# Side-chain swaps in a nanobody modelled against an anti-sigma factor antagonist

The target was an anti-sigma factor antagonist from Chlorobiaceae, possibly a single domain of the protein.

Target sequence: MIISENTFNNITVIALQGTLDARNAPQLKQFNSAGAAANSIVINLSEVDFLDSSGLGAIVSITRLKRSQGGDVILACMNDKVRNVFEITHVYKLFDIYDDVEAATLNAEKKQTSL

Starting nanobody (VHH), numbered sequentially along the chain: QVQLVESGGGLVQAGGSLRLSCAASGNISNIVGVGWYRQTPGSQRELVATIEARGRFDAGNTNYVDSVKGRFTISGDNAKNTVYLQMSSLKPEDTAVYYCNLDKKTEYGYIYYAYWGQGTQVTVSS

This is the structural model for those sequences.
Amino acid sequence: MIISENTFNNITVIALQGTLDARNAPQLKQFNSAGAAANSIVINLSEVDFLDSSGLGAIVSITRLKRSQGGDVILACMNDKVRNVFEITHVYKLFDIYDDVEAATLNAEKKQTSL
Amino acid sequence: QVQLVESGGGLVQAGGSLRLSCAASGNISNIVGVGWYRQTPGSQRELVATIEARGRFDAGNTNYVDSVKGRFTISGDNAKNTVYLQMSSLKPEDTAVYYCNLDKKTEYGYIYYAYWGQGTQVTVSS
């Protein structure tokens, strides 16, 4: 799994590419460089081919950490396979989820200004 | 589908005023947010003003970027399915393409769908 980081309007966007499963879920959980401040972040899922319960747990774990710091995690651009995992598990209820990365970053920006 | 059509842009002298309009059509139920964003060449789009809509263009809290507070006012008109940006005391740094944005959910969905207009140019001369 490839993890890359970009900045959009002072919002950190973490792009994931490949498979997010038990083998690489720890890689995502250990990835915390740009999110140290009490900032909301966007996770771009557009290049995620496969996600299982371990991968989902990693996303939830990062989100709990971010929320404990006064931030949040917004998700963007799920394909149908990834969406199905969120639906079956009902985890979609925990997140704001967008079909567009730019819109997700703008939503994250609003949350930062309300702190 | 949702279609957004901006109007009201143009050339204006510094200190002048413009009113931008964004008319929404199509499937515009379950609106969660509407707003105005702007972009200059070589930059990313930035927030100007937003309304936290609750299915209505005029229902929610407004938010502004600091550089336009006191000068710009966002408002909505539910009868016309239109959002406005009243711009006053315009400065050359306000020169940009202004985009209307609308975010909505489907009635039974949880995904926010973002829609954008094609943009209207605002040019403020000194």

Every structure and binding outcome described here was computed, and none was measured.

## CDR3 and the target loop from Asp96 to Asp99

The first variant carried p.Tyr113Lys in the binder's CDR3, and predicted affinity increased over the starting design. The tyrosine had rested against target Asp99; the lysine kept that contact and added a salt bridge, a natural pairing for an exposed carboxylate. Elsewhere, binder Asp103 gained a hydrogen bond to target Tyr98, and binder Tyr108 settled against target Arg83 and hydrogen-bonded to it. Binder Tyr112 lost its contacts with target Asp96, and binder Ala114 its backbone hydrogen bond to Asp99. The benefit may therefore have come from this wider adjustment as well as from the new charge pair. This variant became the best design so far.

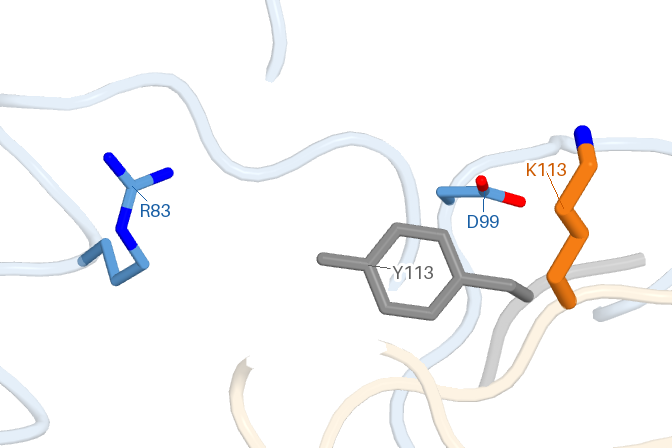
The p.Tyr113Lys swap near target Arg83 and Asp99, with the old side chain in gray, the new one in orange and target residues in blue. Each close-up shows one of several predicted models, with close polar atoms joined by dashes; the text goes by what most predictions agree on, which may be fewer bonds.

Combining p.Asp103Phe with p.Lys113Arg, both in CDR3, was predicted to be severely damaging. The model could no longer place the nanobody reliably, so there were no new contacts to interpret. Phenylalanine could not have reproduced the aspartate's hydrogen bond to target Tyr98, whereas arginine retained the charge that had paired with target Asp99. Chemistry thus made position 103 the likelier culprit, although the variant did not separate the swaps. Neither was kept.

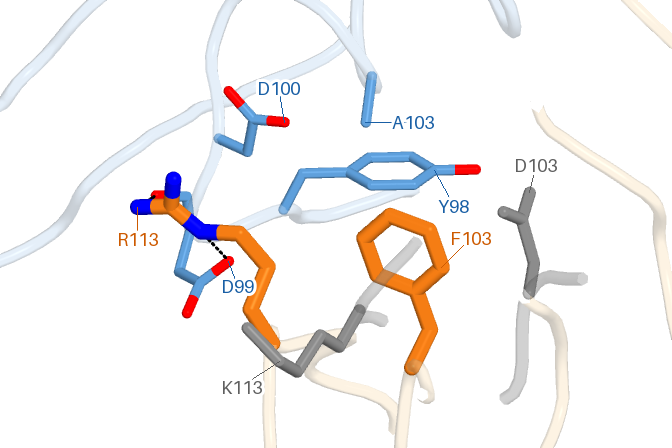
The p.Lys113Arg and p.Asp103Phe swaps, with target Tyr98, Asp99, Asp100 and Ala103.

With p.Tyr112Asp, the nanobody was predicted to bind far more weakly. Binder Tyr112 had lain against target Tyr98 while its main chain hydrogen-bonded to the main chain of target Ile97 and Asp99. The aspartate variant yielded no dependable binding mode. A plausible reason was that a short, negative side chain offered little to Tyr98 and was repelled by a loop already bearing Asp96 and Asp99.

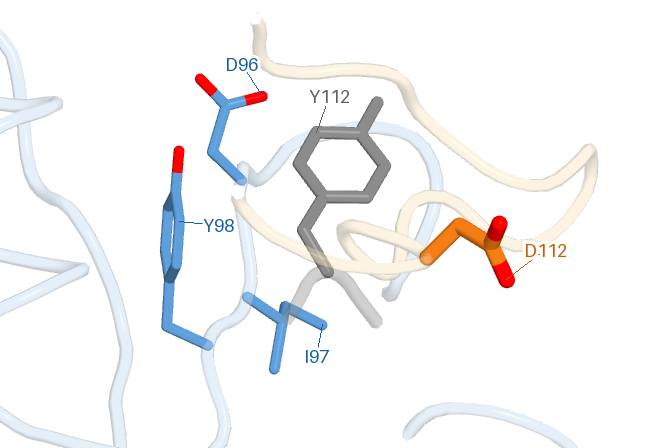
The p.Tyr112Asp swap, with target Asp96, Ile97 and Tyr98.

The pair p.Asp103Glu and p.Tyr112Arg was predicted to be advantageous. Binder Glu103 lay against target Tyr98 and hydrogen-bonded to it, as the aspartate had. Binder Arg112 preserved the main-chain bonds and the contact with Tyr98, and also reached target Asp96 to form a salt bridge. Arginine seemed well suited here, since its long stem could lie beside a ring while its charged tip met an acid. That bridge was the most visible gain, but the longer glutamate may also have contributed. Both swaps entered the best design so far.

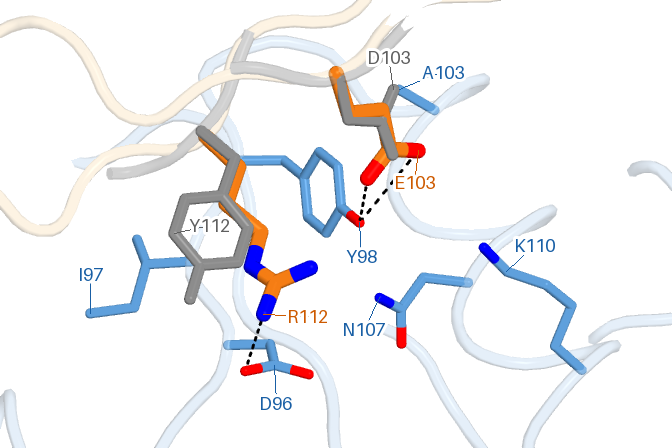
The p.Tyr112Arg and p.Asp103Glu swaps, with target Asp96, Ile97, Tyr98, Ala103, Asn107 and Lys110.

## The helices flanking the loop

Predicted affinity increased when p.Glu107Ser and p.Ala114Leu were introduced together in CDR3. Binder position 107 had no persistent contact with the target as either residue. At position 114, alanine had only grazed target Ala103, in a helix, whereas leucine made proper contact with it. Framework Gln44 of the binder meanwhile lost a hydrogen bond to the backbone of target Asn9. Better filling of the nonpolar space beside Ala103 was a reasonable explanation, though removing a negative charge near an acidic target surface could also have helped. Both swaps were carried forward.

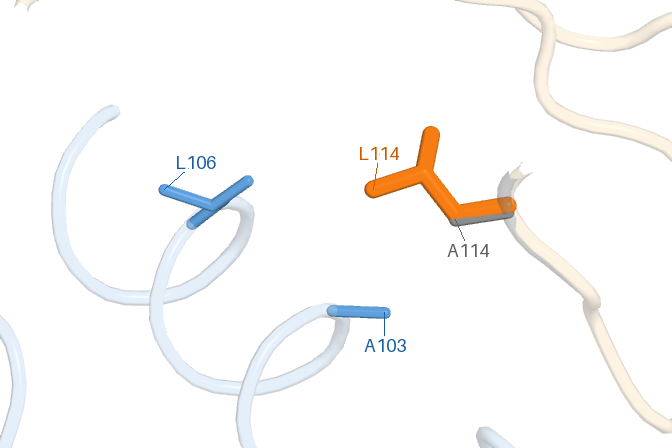
The p.Ala114Leu swap, with target Ala103 and Leu106.

A variant bearing p.Ile28Leu in CDR1 and p.Arg112Phe in CDR3 showed a large decrease in predicted affinity. Binder residue 28 had no lasting contact with the target before or after. Phenylalanine at 112 kept the main-chain bonds and the contact with target Tyr98, which binder Ile111 now touched too, but the contact and salt bridge with target Asp96 disappeared. Their loss probably mattered, although an indirect effect of the CDR1 swap could not be excluded.

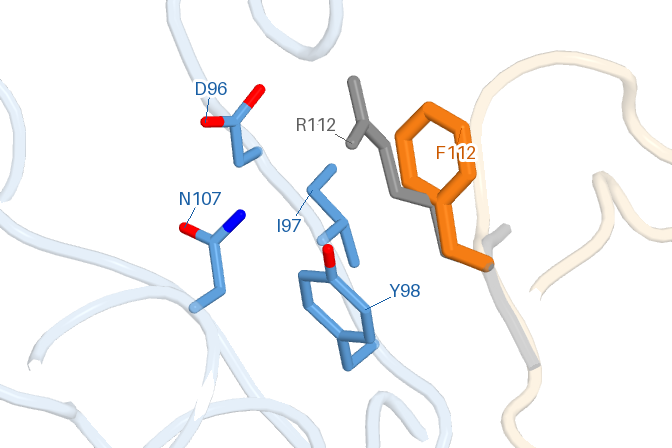
The p.Arg112Phe swap, with target Asp96, Ile97, Tyr98 and Asn107.

On its own, p.Tyr108Val was predicted to weaken binding. This CDR3 tyrosine had lain along target Arg83, a helical residue, and hydrogen-bonded to it. Valine merely brushed Arg83 and target Glu87, and binder Ile111 lost contact with target Ile97. A tyrosine offers arginine both a flat face and a polar hydroxyl, and the short, branched valine apparently replaced neither. The tyrosine stayed.

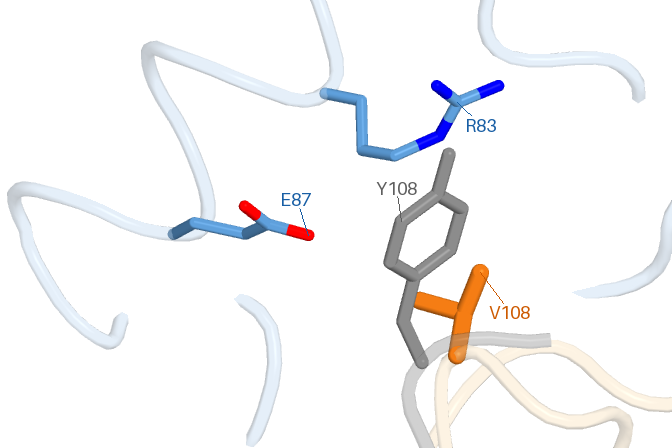
The p.Tyr108Val swap, with target Arg83 and Glu87.

The combination of p.Arg112His and p.Leu114Phe was predicted to be tolerated, with binding about level with the best design so far. Binder His112 retained the main-chain bonds and the contact with target Tyr98 but no longer reached Asp96. Binder Phe114 spread across target Tyr98, Ala103 and Leu106, more widely than the leucine had. Contacts also appeared between binder Gln44 and target Phe8, and between binder Ile111 and Tyr98. The added nonpolar contact may have offset the missing salt bridge, which evidently was not indispensable in this setting. With no clear gain, the swaps were not adopted.

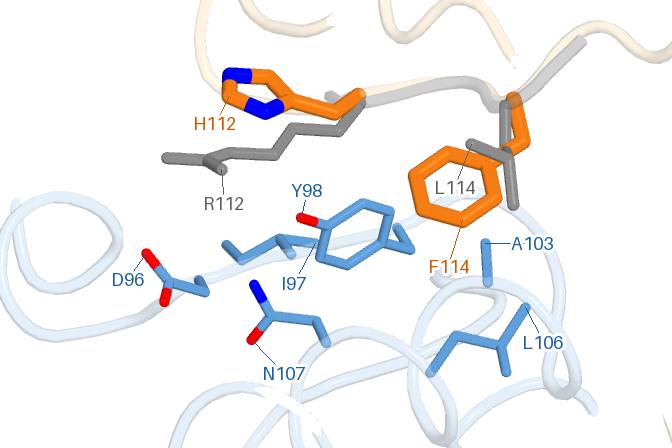
The p.Arg112His and p.Leu114Phe swaps, with target Asp96, Ile97, Tyr98, Ala103, Leu106 and Asn107.

## The surface between target Arg83 and Tyr98

Predicted affinity fell steeply with p.Ile111Trp. This CDR3 isoleucine had sat against target Ile97 and Asp99, next to the main-chain pairing made by binder Arg112. With tryptophan, no trustworthy arrangement of the complex emerged. The bulky indole may have crowded that close approach, although there were no modelled contacts to confirm it.

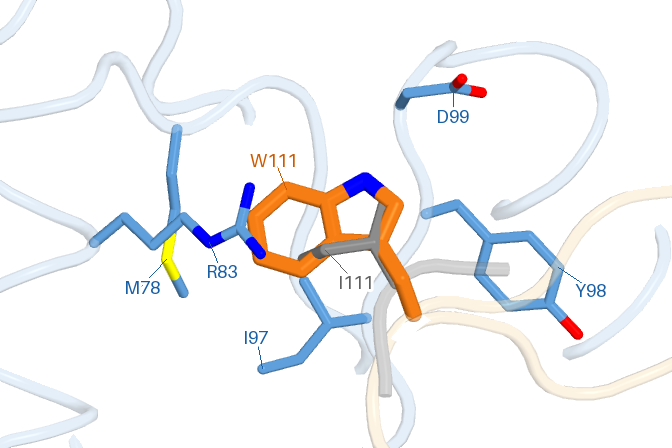
The p.Ile111Trp swap, with target Met78, Arg83, Ile97, Tyr98 and Asp99.

The variant with p.Glu103Tyr and p.Arg112Glu was predicted to bind much more weakly, and it docked differently. Binder Tyr103 touched target Ala103 instead of hydrogen-bonding to Tyr98. Binder Glu112 lost the main-chain pairing and the bridge to target Asp96; it now lay against Asp99 and formed a salt bridge with target Arg83. As with the earlier aspartate, a negative charge at 112 appeared ill matched to the acidic loop, though the swap at 103 could have shared the blame. A new salt bridge in a shifted complex did not make up for what was lost.

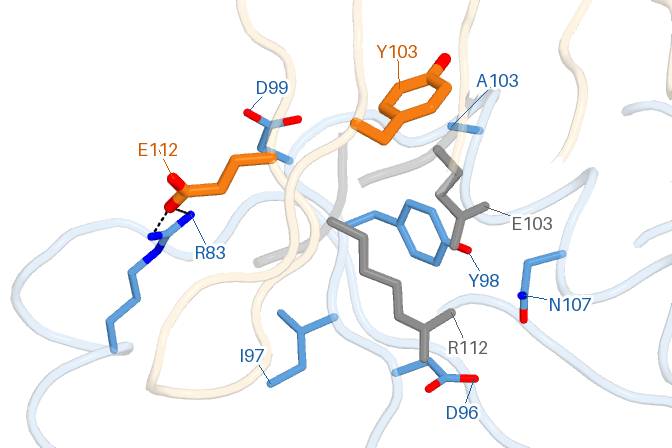
The p.Arg112Glu and p.Glu103Tyr swaps, with target Arg83, Asp96, Ile97, Tyr98, Asp99, Ala103 and Asn107.

Together, p.Glu103Leu and p.Tyr110Thr were predicted to be highly damaging. Binder Tyr110, in CDR3, had hydrogen-bonded to target Glu87 while its ring nestled among Glu87, Tyr92 and Ile97. Threonine was probably too short to do the same, and leucine at 103 had no polar group to offer target Tyr98. The position of the nanobody became uncertain, and the loss could not be divided between the swaps.

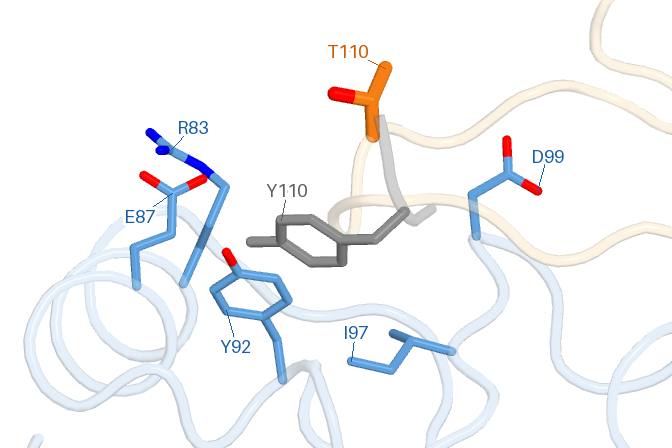
The p.Tyr110Thr swap, with the variant laid onto the earlier design's pose and target Arg83, Glu87, Tyr92, Ile97 and Asp99 drawn.

A sharp decrease in predicted affinity followed p.Tyr110Trp with p.Arg112Tyr. Binder Trp110 covered more of the target, adding Met78, Arg83 and Phe86 to the tyrosine's partners, but lacked the hydrogen bond to Glu87. Binder Tyr112 kept the main-chain bonds and the contact with target Tyr98 while giving up Asp96. Binder Ile111 gained contacts with target Arg83 and Tyr98. Broader contact thus did not mean a better design, perhaps because the acids Glu87 and Asp96 had both lost their polar partners. Neither swap was retained.

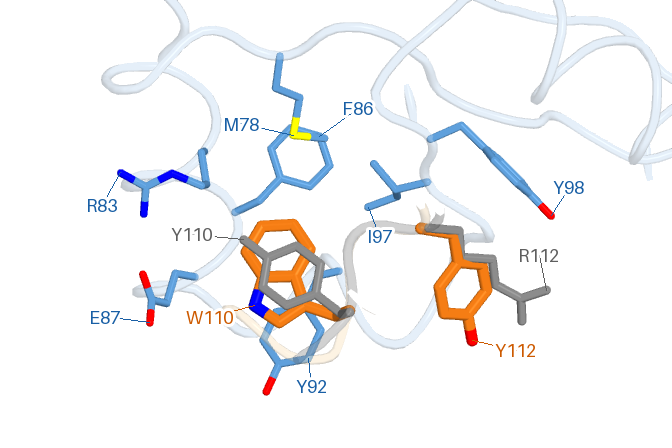
The p.Tyr110Trp and p.Arg112Tyr swaps, with target Met78, Arg83, Phe86, Glu87, Tyr92, Ile97 and Tyr98.

## Target Asp99 and the surrounding CDR3 contacts

With p.Lys113His alone, the nanobody was predicted to bind more tightly. The histidine stayed against target Asp99 and replaced the lysine's salt bridge with a hydrogen bond, while binder Ile111 lost its contact with target Ile97. These contacts did not by themselves explain the gain. Possibly the compact imidazole met the carboxylate with less loss of flexibility than a long lysine chain. This variant became the best design so far.

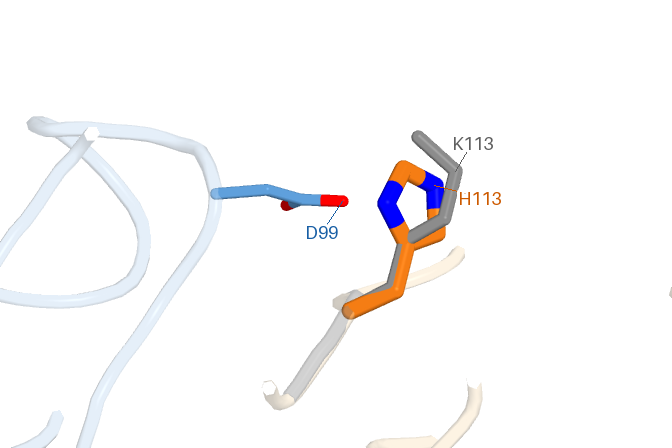
The p.Lys113His swap, with target Asp99.

Pairing p.Tyr108Gly with p.Ile111Leu was predicted to weaken binding greatly. Glycine abolished the contact and hydrogen bond with target Arg83, although binder Tyr110 now touched that residue. Binder Leu111 leaned on target Ile97 rather than Asp99, and binder Arg112 lost its main-chain hydrogen bond to Asp99. Removing the ring, loosening CDR3 with a glycine and altering the branching at 111 could each have contributed.

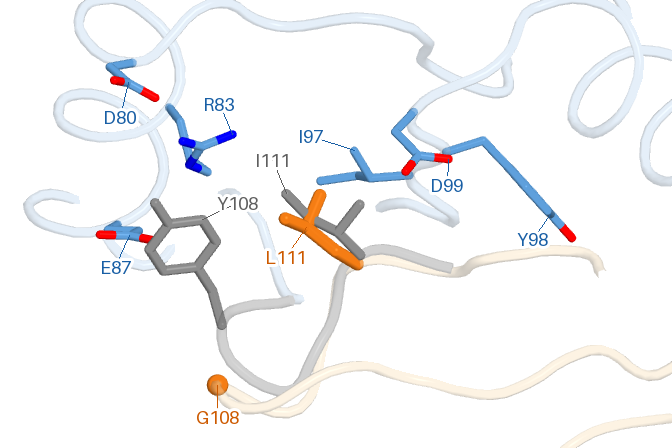
The p.Ile111Leu and p.Tyr108Gly swaps, with target Asp80, Arg83, Glu87, Ile97, Tyr98 and Asp99.

The single swap p.Ile111Ser also brought a large fall in predicted affinity. Serine gave up the isoleucine's contact with target Asp99 and only skimmed Ile97. Binder Arg112 lost its close packing against target Asp96, while binder Tyr110 gained contact with target Arg83. Taken with the tryptophan result, this suggested that position 111 needed a nonpolar side chain of moderate size, perhaps to hold its neighbours in place.

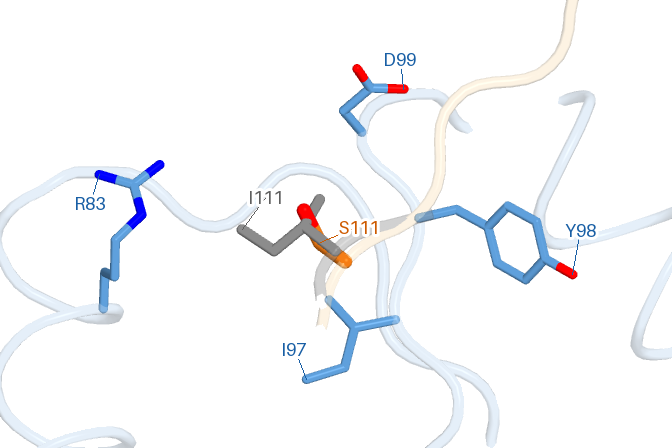
The p.Ile111Ser swap, with target Arg83, Ile97, Tyr98 and Asp99.

Introduced by itself, p.Glu103Leu was predicted to be severely damaging. The glutamate had touched and hydrogen-bonded to target Tyr98, and with leucine the model settled on no reliable complex. This swap was therefore sufficient for a large loss, so its earlier pairing with p.Tyr110Thr said little about the threonine. Every variant with a non-acidic residue at binder position 103 had fared poorly, consistent with a need for a carboxylate beside Tyr98.

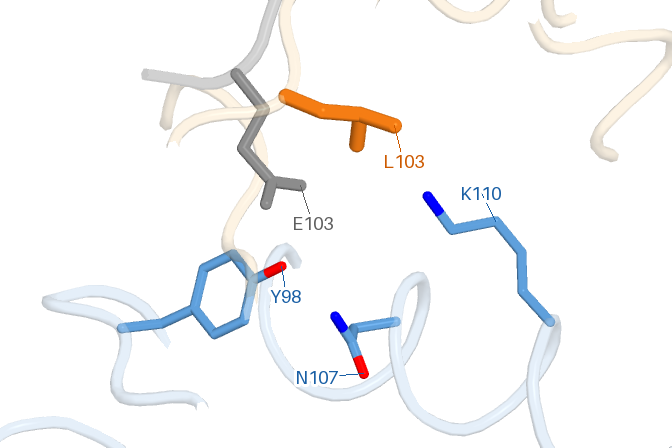
The p.Glu103Leu swap, with the variant laid onto the earlier design's pose and target Tyr98, Asn107 and Lys110 drawn.

Predicted affinity decreased with p.Asn101Phe and p.Tyr108Leu, both in CDR3. Binder residue 101 made no sustained target contact in either form. Binder Leu108 lost the hydrogen bond to target Arg83 and retained only a glancing contact, while binder Ile111 regained target Ile97. The result resembled that of valine at 108, again suggesting that an aliphatic side chain served Arg83 less well than tyrosine, although an effect of Phe101 remained possible. The best design so far was unchanged.

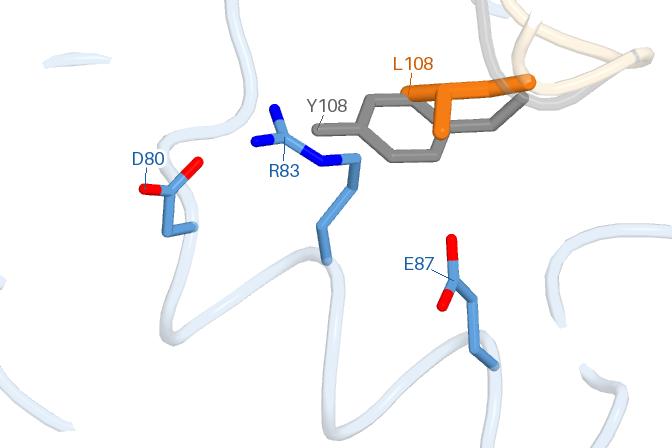
The p.Tyr108Leu swap, with target Asp80, Arg83 and Glu87.

## The interface as a whole

The best design overall carried p.Asp103Glu, p.Glu107Ser, p.Tyr112Arg, p.Tyr113His and p.Ala114Leu, all in CDR3. It was predicted to bind far more tightly than the starting nanobody, and its interface was modelled with confidence.

Final sequence: QVQLVESGGGLVQAGGSLRLSCAASGNISNIVGVGWYRQTPGSQRELVATIEARGRFDAGNTNYVDSVKGRFTISGDNAKNTVYLQMSSLKPEDTAVYYCNLEKKTSYGYIRHLYWGQGTQVTVSS

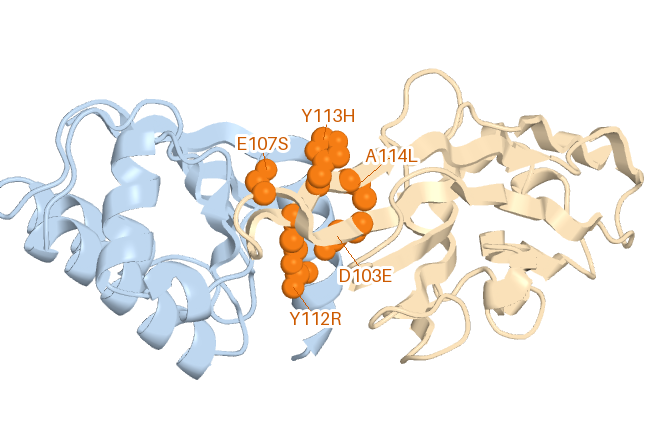
The whole final complex, with the target in pale blue, the binder in pale orange and the side chains that differ from the start as orange spheres.

The predictions favored a CDR3 that paired its main chain with target Ile97 and Asp99 and supplied polar partners to that loop. This meant arginine at binder position 112 for Asp96, histidine ahead of lysine and tyrosine at 113 for Asp99, and an acid at 103 for Tyr98. Isoleucine at 111 did better than a much larger or smaller residue.

On the target helices, they favored binder Tyr108 against Arg83, binder Tyr110 against Glu87 and Tyr92, and a sizeable nonpolar residue at 114 over Ala103, although the evidence at 110 and 114 came only from paired swaps. The binder framework completed the interface, with Tyr37 and Trp116 on target Leu106, Gln44 on Asn9 and Leu47 on Lys110; these positions were not varied.

The predictions argued against a negative charge at binder position 112, a hydrophobic residue at 103, loss of the tyrosine at 108, and extra bulk that came at the expense of polar partners for the target's acids.